# Tuning a nanobody against a Mor family protein

The target is a Mor transcription activator family protein from Zoogloea sp.

Target sequence: MGFEVARETTSPEDEAVLALLPPSLAELARVSSVAAALTLAREYGGRRIYIPEVMTEAHPLAVLIGYDAAMALSHHYPGDRPEIPMLRDWRAKVKANAIASARRAGRTQADLAREYGMTERGIRLAERRAEVVADVDQLDLF

Starting nanobody, numbered sequentially: QVQLQESGGGLVQPGGSLRLSCAASGTISDIIAMGWYRQAPGKERELVASIFLGYATTYAESVEGRFTISRDNVKNTLYLQMNSLKPEDTAMYYCRDLSSTSWGQGTQVTVSS

A model of the two together, with the target as the first chain:
Amino acid sequence: MGFEVARETTSPEDEAVLALLPPSLAELARVSSVAAALTLAREYGGRRIYIPEVMTEAHPLAVLIGYDAAMALSHHYPGDRPEIPMLRDWRAKVKANAIASARRAGRTQADLAREYGMTERGIRLAERRAEVVADVDQLDLF
Amino acid sequence: QVQLQESGGGLVQPGGSLRLSCAASGTISDIIAMGWYRQAPGKERELVASIFLGYATTYAESVEGRFTISRDNVKNTLYLQMNSLKPEDTAMYYCRDLSSTSWGQGTQVTVSS
């Protein structure tokens, strides 16, 4: 009797979103789904959730994120209390990384300043923060 | 539970442009990630463009440089600006909150000469 290894196939769109999430939230998404992880971030950001060993359809977690996703969390984290990241604290990092990525792809500072409602200096500072650990004290960054 | 409604589809010639709209019933800035999907007959739905936290964007390779996703928090609307349209862009287009598992009716885009 052989074991059949169940493999979750992550879609290309899921990978793009997963790359933008905090690592612990990305892990929750991979275990369950992107939709479930984003729902948890919205409803429980900055708080711990309890994941029961035995999941039921009536459990508040299953009602919130759907039974299949909740079951996946119980299988992977039975009895655990993970902390859900607060994405608002992440916002400045996501913005800086998006700017840096666009600059590496050839977008001009002027175009990005217009798009983000920032100065070109703000764009340059965002690039610098994305490249190194930066102590940023700027009006249009962080 | 923000309700989203697609509009702006239509028939255009190759090389033409359309702007799709996705009106939100709730506060659109509360949605962490949104996207536009499309489904051509006999094909699976595919993500065309996404926007994360209002400004980190992604695009499918087939539309890169031609399509632009944007979010207007004042008008409470997500847009997809589609330029240089090709026959292979013909599909039903859907907007979606990526935290949702449901789909709307969509808006049809048809590109033909």

All structures and binding outcomes here are computational estimates, and none has been measured.

## 1. Thr57→Gln + Tyr59→Phe

Q: Neither Thr57 nor Tyr59, in the binder's CDR2, keeps a steady hold on the target. Should I worry that Thr57→Gln + Tyr59→Phe might wreck binding?

A: No, predicted binding improves, and this mutant becomes the template for further changes. Neither new residue makes a lasting contact here, so the gain is unexplained and can't be assigned to either.

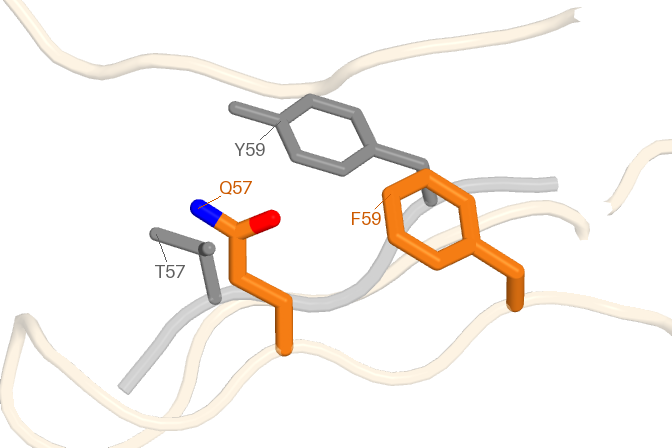
Thr57→Gln + Tyr59→Phe, with old side chains gray and new ones orange; target residues, otherwise blue, are too distant to appear. Only one of the repeated predictions is pictured each time, with dashes for its possible hydrogen bonds; the description keeps to bonds found in a majority of the models.

## 2. Thr101→Ser

Q: Thr101 in CDR3 grazes the target's Ala35. Suppose Thr101→Ser were present: would the binder be poorer?

A: Yes, it is predicted to be poorer, so the template stays. Serine has no steady contact, suggesting that threonine's methyl group helps it reach Ala35.

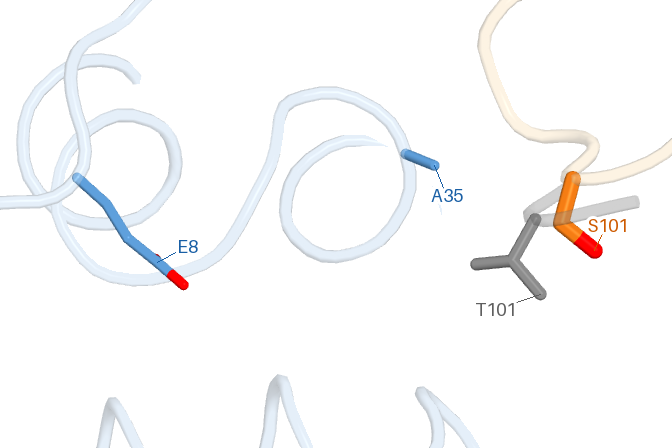
Thr101→Ser beside target Glu8 and Ala35.

## 3. Ser99→Thr

Q: Ser99 in CDR3 rests against target Leu38 and hydrogen-bonds to Arg42. True or false: Ser99→Thr would favor binding.

A: False; it is predicted to disfavor binding and is dropped. Threonine keeps both contacts. Elsewhere, binder Leu53 loses a backbone hydrogen bond to target Arg91, but nothing local explains the result.

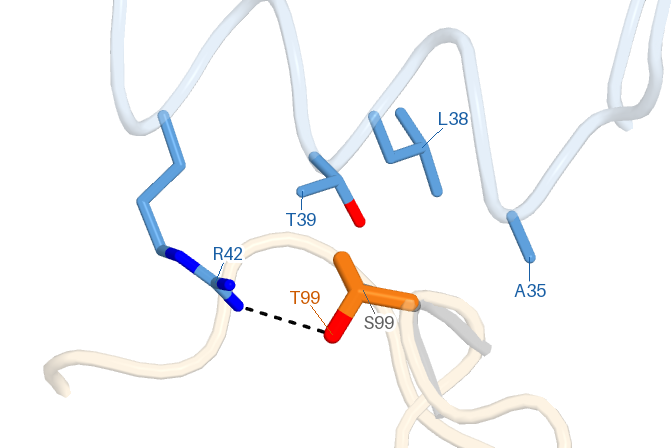
Ser99→Thr with target Ala35, Leu38, Thr39 and Arg42.

## 4. Leu53→Asp

Q: Leu53 in CDR2 lies against target Arg91 and Val94, with a backbone hydrogen bond to Arg91. Should Leu53→Asp be considered a downgrade?

A: Yes, a predicted downgrade, so leucine stays. Aspartate forms a salt bridge with Arg91 but lets go of Val94. The charge pair probably can't repay the loss of nonpolar packing.

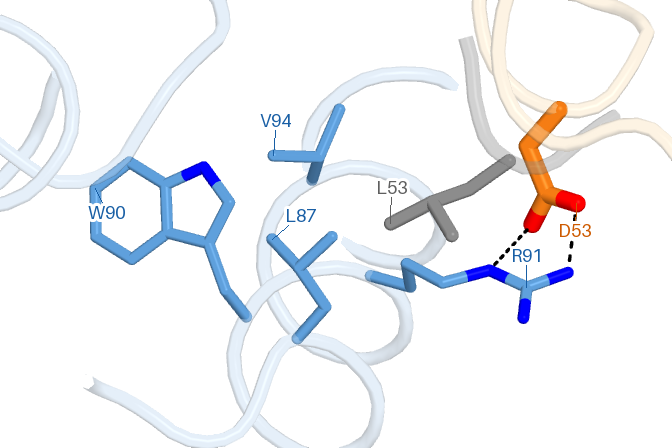
Leu53→Asp among target Leu87, Trp90, Arg91 and Val94.

## 5. Tyr55→Gln + Leu98→Gln

Q: Tyr55 in CDR2 contacts target Arg91, Val94, Lys95 and Tyr116, while Leu98 in CDR3 meets target Val17. Is Tyr55→Gln + Leu98→Gln predicted to strengthen or weaken binding?

A: To weaken it greatly, and the template is unchanged. The mutant can't be placed reliably on the target. Polar amides probably suit these largely nonpolar contacts poorly, though either change could be responsible.

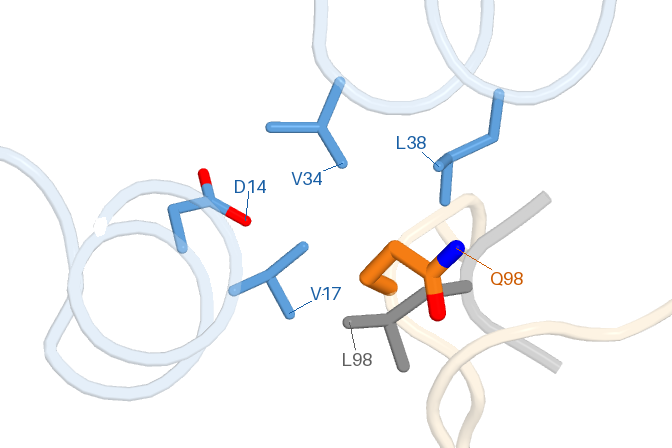
Leu98→Gln near target Asp14, Val17, Val34 and Leu38.

## 6. Ser50→Ala

Q: Ser50 in CDR2 just brushes target Val17. I'm worried Ser50→Ala might spoil binding. Should I be?

A: No, it is expected to enhance binding, and it joins the template. Alanine lightly touches target Leu20. Binder Ile32 and Phe52 pick up target Leu38 and Pro22 respectively, although binder Leu53 loses its backbone hydrogen bond. Shedding a hydroxyl may suit these nonpolar surroundings.

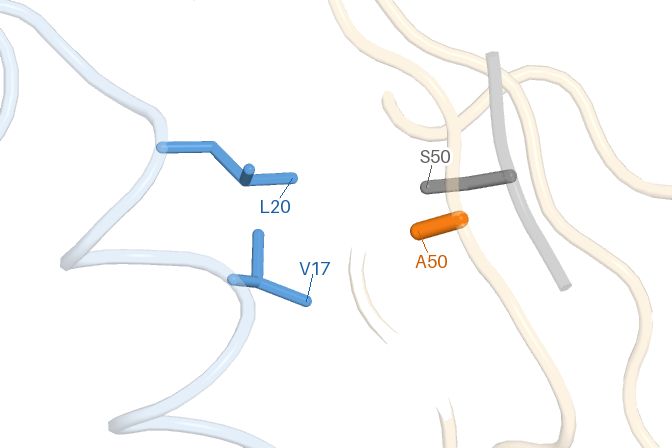
Ser50→Ala beside target Val17 and Leu20.

## 7. Ala56→Pro

Q: Ala56 in CDR2 makes only faint contact with target Leu20 and Val94. With Ala56→Pro, would the binder be poorer?

A: No, it is predicted to be better, and proline is carried forward. It settles against target Ala98. Binder Gln57 now reaches target Leu20, and framework Tyr37 engages target Glu13 and Asp14, while framework Leu47 leaves Glu13. Proline's ring restricts the backbone and may hold CDR2 in a shape that seats the nanobody better.

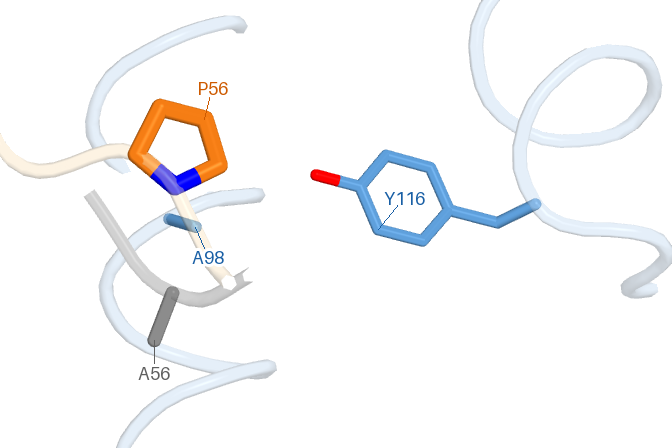
Ala56→Pro with target Ala98 and Tyr116, the old binder laid onto the new pose.

## 8. Pro56→Leu

Q: Binder Pro56 sits against target Ala98. True or false: relative to the template, Pro56→Leu would favor binding.

A: False; predicted binding falls sharply, so proline stays. Leucine contacts target Leu20 and Val94 instead, and the pose shifts. Binder Phe52 loses Val94, Gln57 loses Leu20, and Tyr37 loses its hydrogen bond to target Asp14. The larger side chain may displace its neighbors from their partners.

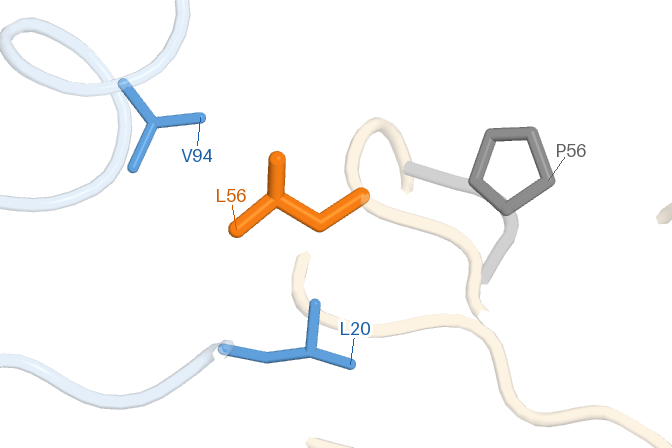
Pro56→Leu with target Leu20 and Val94, the old binder laid onto the new pose.

## 9. Leu53→Phe + Leu98→Met

Q: Binder Leu53 now nestles against target Leu87, Arg91 and Val94, its backbone hydrogen bond restored. Binder Leu98 skims target Val17, Val34, Ala35 and Leu38. Is Leu53→Phe + Leu98→Met a downgrade?

A: Yes, a computed downgrade, and neither change is kept. Phenylalanine adds target Trp90 but lacks the hydrogen bond, while methionine keeps the same light contacts. The salt bridge from framework Glu64 to target Arg104 also goes. The ring may be too bulky, though this pair doesn't isolate it.

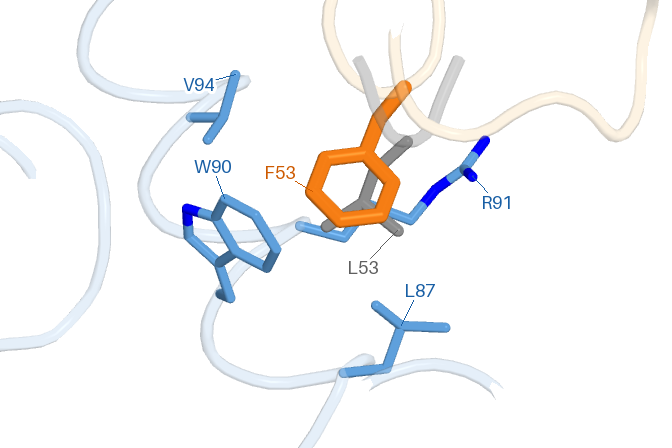
Leu53→Phe among target Leu87, Trp90, Arg91 and Val94.

## 10. Phe59→Tyr

Q: In the current template, binder Phe59 lies across target Ala16, Val17 and Leu20. Is Phe59→Tyr predicted to strengthen or weaken binding?

A: To weaken it, so phenylalanine stays. Tyrosine makes no steady contact, and binder Glu64 loses its salt bridge. The added hydroxyl is probably unwelcome on this nonpolar helix face.

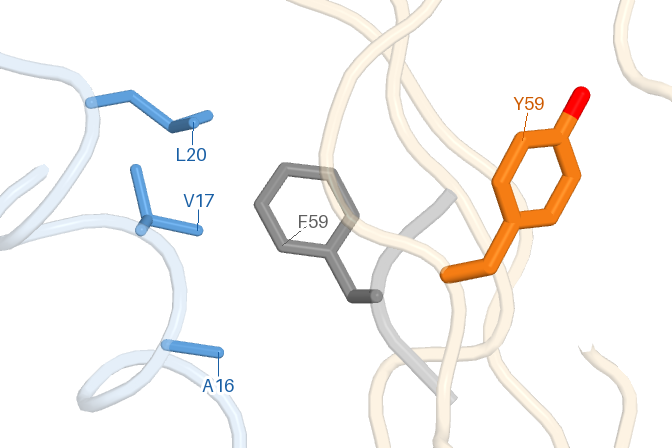
Phe59→Tyr beside target Ala16, Val17 and Leu20.

## 11. Ser99→Val + Ser100→Met

Q: In CDR3, Ser99 now only grazes target Ala35, Leu38, Thr39 and Arg42, and its neighbor Ser100 brushes Ala35. Should I worry about Ser99→Val + Ser100→Met?

A: Yes, binding is predicted to worsen, and both serines stay. Valine presses against Leu38, while methionine finds no lasting partner. Binder Ile32 loses target Leu38, Arg42 and Leu87, so the larger pair may be disturbing CDR1.

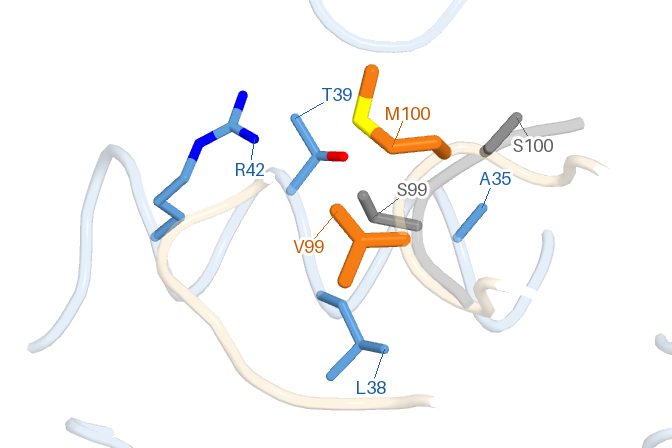
Ser99→Val + Ser100→Met with target Ala35, Leu38, Thr39 and Arg42.

## 12. Leu53→Ile + Tyr55→Val

Q: Binder Leu53 contacts target Leu87, Arg91 and Val94, and binder Tyr55 covers target Val94, Lys95 and Tyr116. Suppose Leu53→Ile + Tyr55→Val were present: would the binder be poorer?

A: Yes, far poorer by prediction, so the template stands. Isoleucine meets only target Trp90 and Arg91, and valine only Val94. Both branch close to the backbone and probably lack the shape or reach of the originals, but their effects can't be separated.

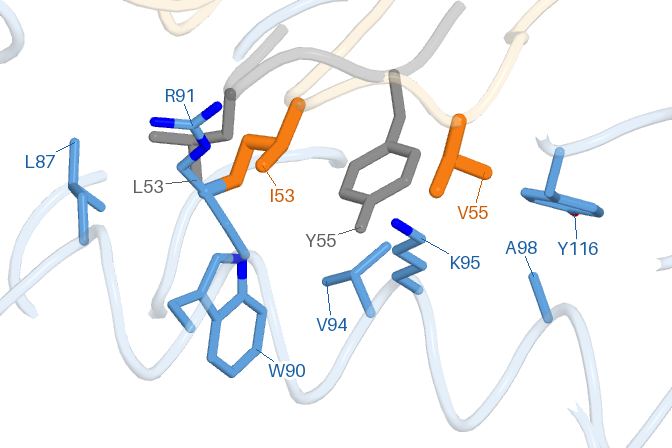
Leu53→Ile + Tyr55→Val with target residues including Trp90, Arg91, Val94, Lys95 and Tyr116.

## 13. Arg96→Trp + Ser100→Phe

Q: CDR3's Arg96 and Ser100 lightly touch target Asp14 and Ala35, respectively. True or false: Arg96→Trp + Ser100→Phe would favor binding.

A: False; it is predicted to disfavor binding strongly and is discarded. No reliable bound arrangement emerges, leaving no contacts to interpret. Aromatic bulk or the loss of a positive charge near Asp14 could be to blame.

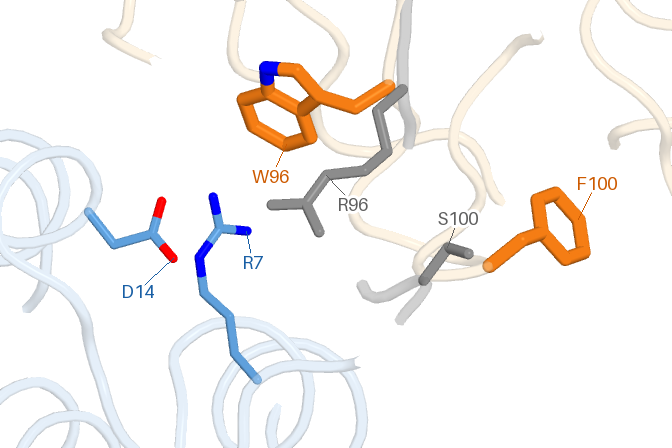
Arg96→Trp + Ser100→Phe laid onto the earlier pose, near target Arg7 and Asp14.

## 14. Leu53→Thr

Q: Binder Leu53 still sits against target Leu87, Arg91 and Val94. Would Leu53→Thr count as a downgrade from the template?

A: Yes, a large predicted downgrade, so leucine remains. The mutant's position on the target is uncertain. Threonine is shorter and more polar, and probably can't fill leucine's place.

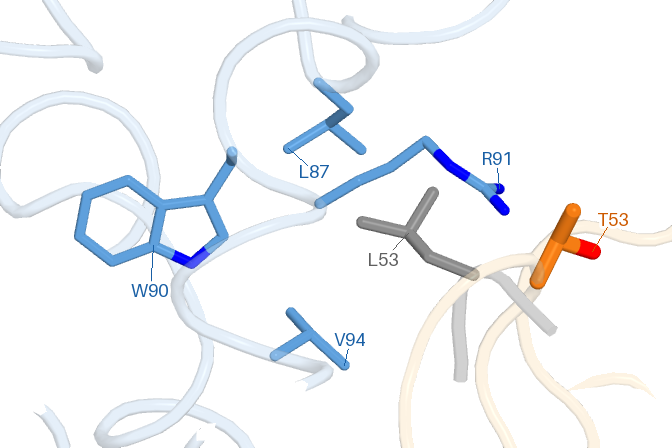
Leu53→Thr laid onto the earlier pose, among target Leu87, Trp90, Arg91 and Val94.

## 15. Phe59→Tyr + Leu98→Ile

Q: Binder Phe59 covers target Ala16, Val17 and Leu20, while binder Leu98 skims target Val17, Val34, Ala35 and Leu38. Is Phe59→Tyr + Leu98→Ile predicted to strengthen or weaken binding?

A: To weaken it, and neither change is adopted. Isoleucine sits more firmly against Val17 and Leu38, but tyrosine again disengages and binder Glu64 loses its salt bridge. This echoes Phe59→Tyr alone, suggesting that isoleucine fails to offset the hydroxyl's cost.

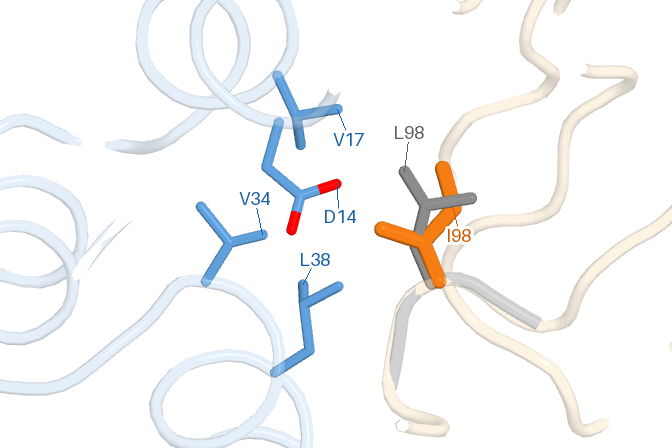
Leu98→Ile near target Asp14, Val17, Val34 and Leu38.

## What this target wants

The best design comes from mutant 7 and carries Ser50→Ala + Ala56→Pro + Thr57→Gln + Tyr59→Phe. It is predicted to bind far better than the starting nanobody, with a confidently modelled interface.

Final sequence: QVQLQESGGGLVQPGGSLRLSCAASGTISDIIAMGWYRQAPGKERELVAAIFLGYPQTFAESVEGRFTISRDNVKNTLYLQMNSLKPEDTAMYYCRDLSSTSWGQGTQVTVSS

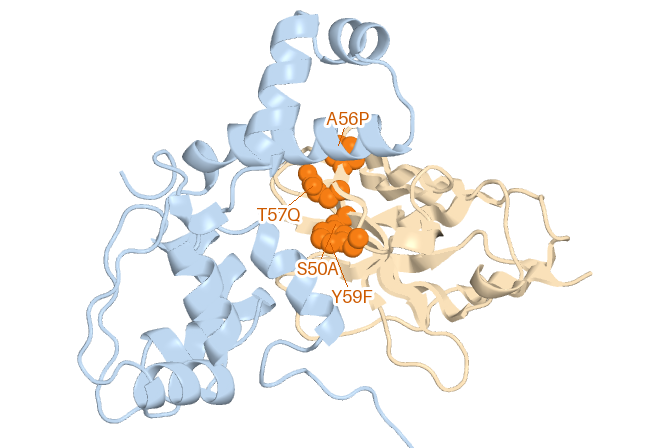
The final complex, with the target pale blue, the binder pale orange and the changed side chains as orange spheres.

The predictions favor a largely nonpolar CDR2 laid against the target's helices. Binder Phe52 covers target Leu20, Leu21 and Val94. Leucine at 53 fits target Leu87, Arg91 and Val94, and tyrosine at 55 reaches target Lys95 and Tyr116. Position 50 prefers alanine to serine, 56 prefers compact, rigid proline, and 59 prefers a ring without a hydroxyl. Binder Gln57 hydrogen-bonds to the backbone of target Val94, though no mutant isolates its value.

Around this core, CDR1's Ile32 meets target Leu38, Arg42 and Leu87. The framework adds polar links, from Tyr37 to target Asp14 and from Glu64 to target Arg104.

The predictions disfavor short polar or charged residues at 53, leucine at 56 and tyrosine at 59. Both mutants that replace Tyr55 fare far worse, and every mutant altering CDR3 loses ground, although most of that evidence comes from paired changes. A new salt bridge or extra contact is not enough when existing packing is lost.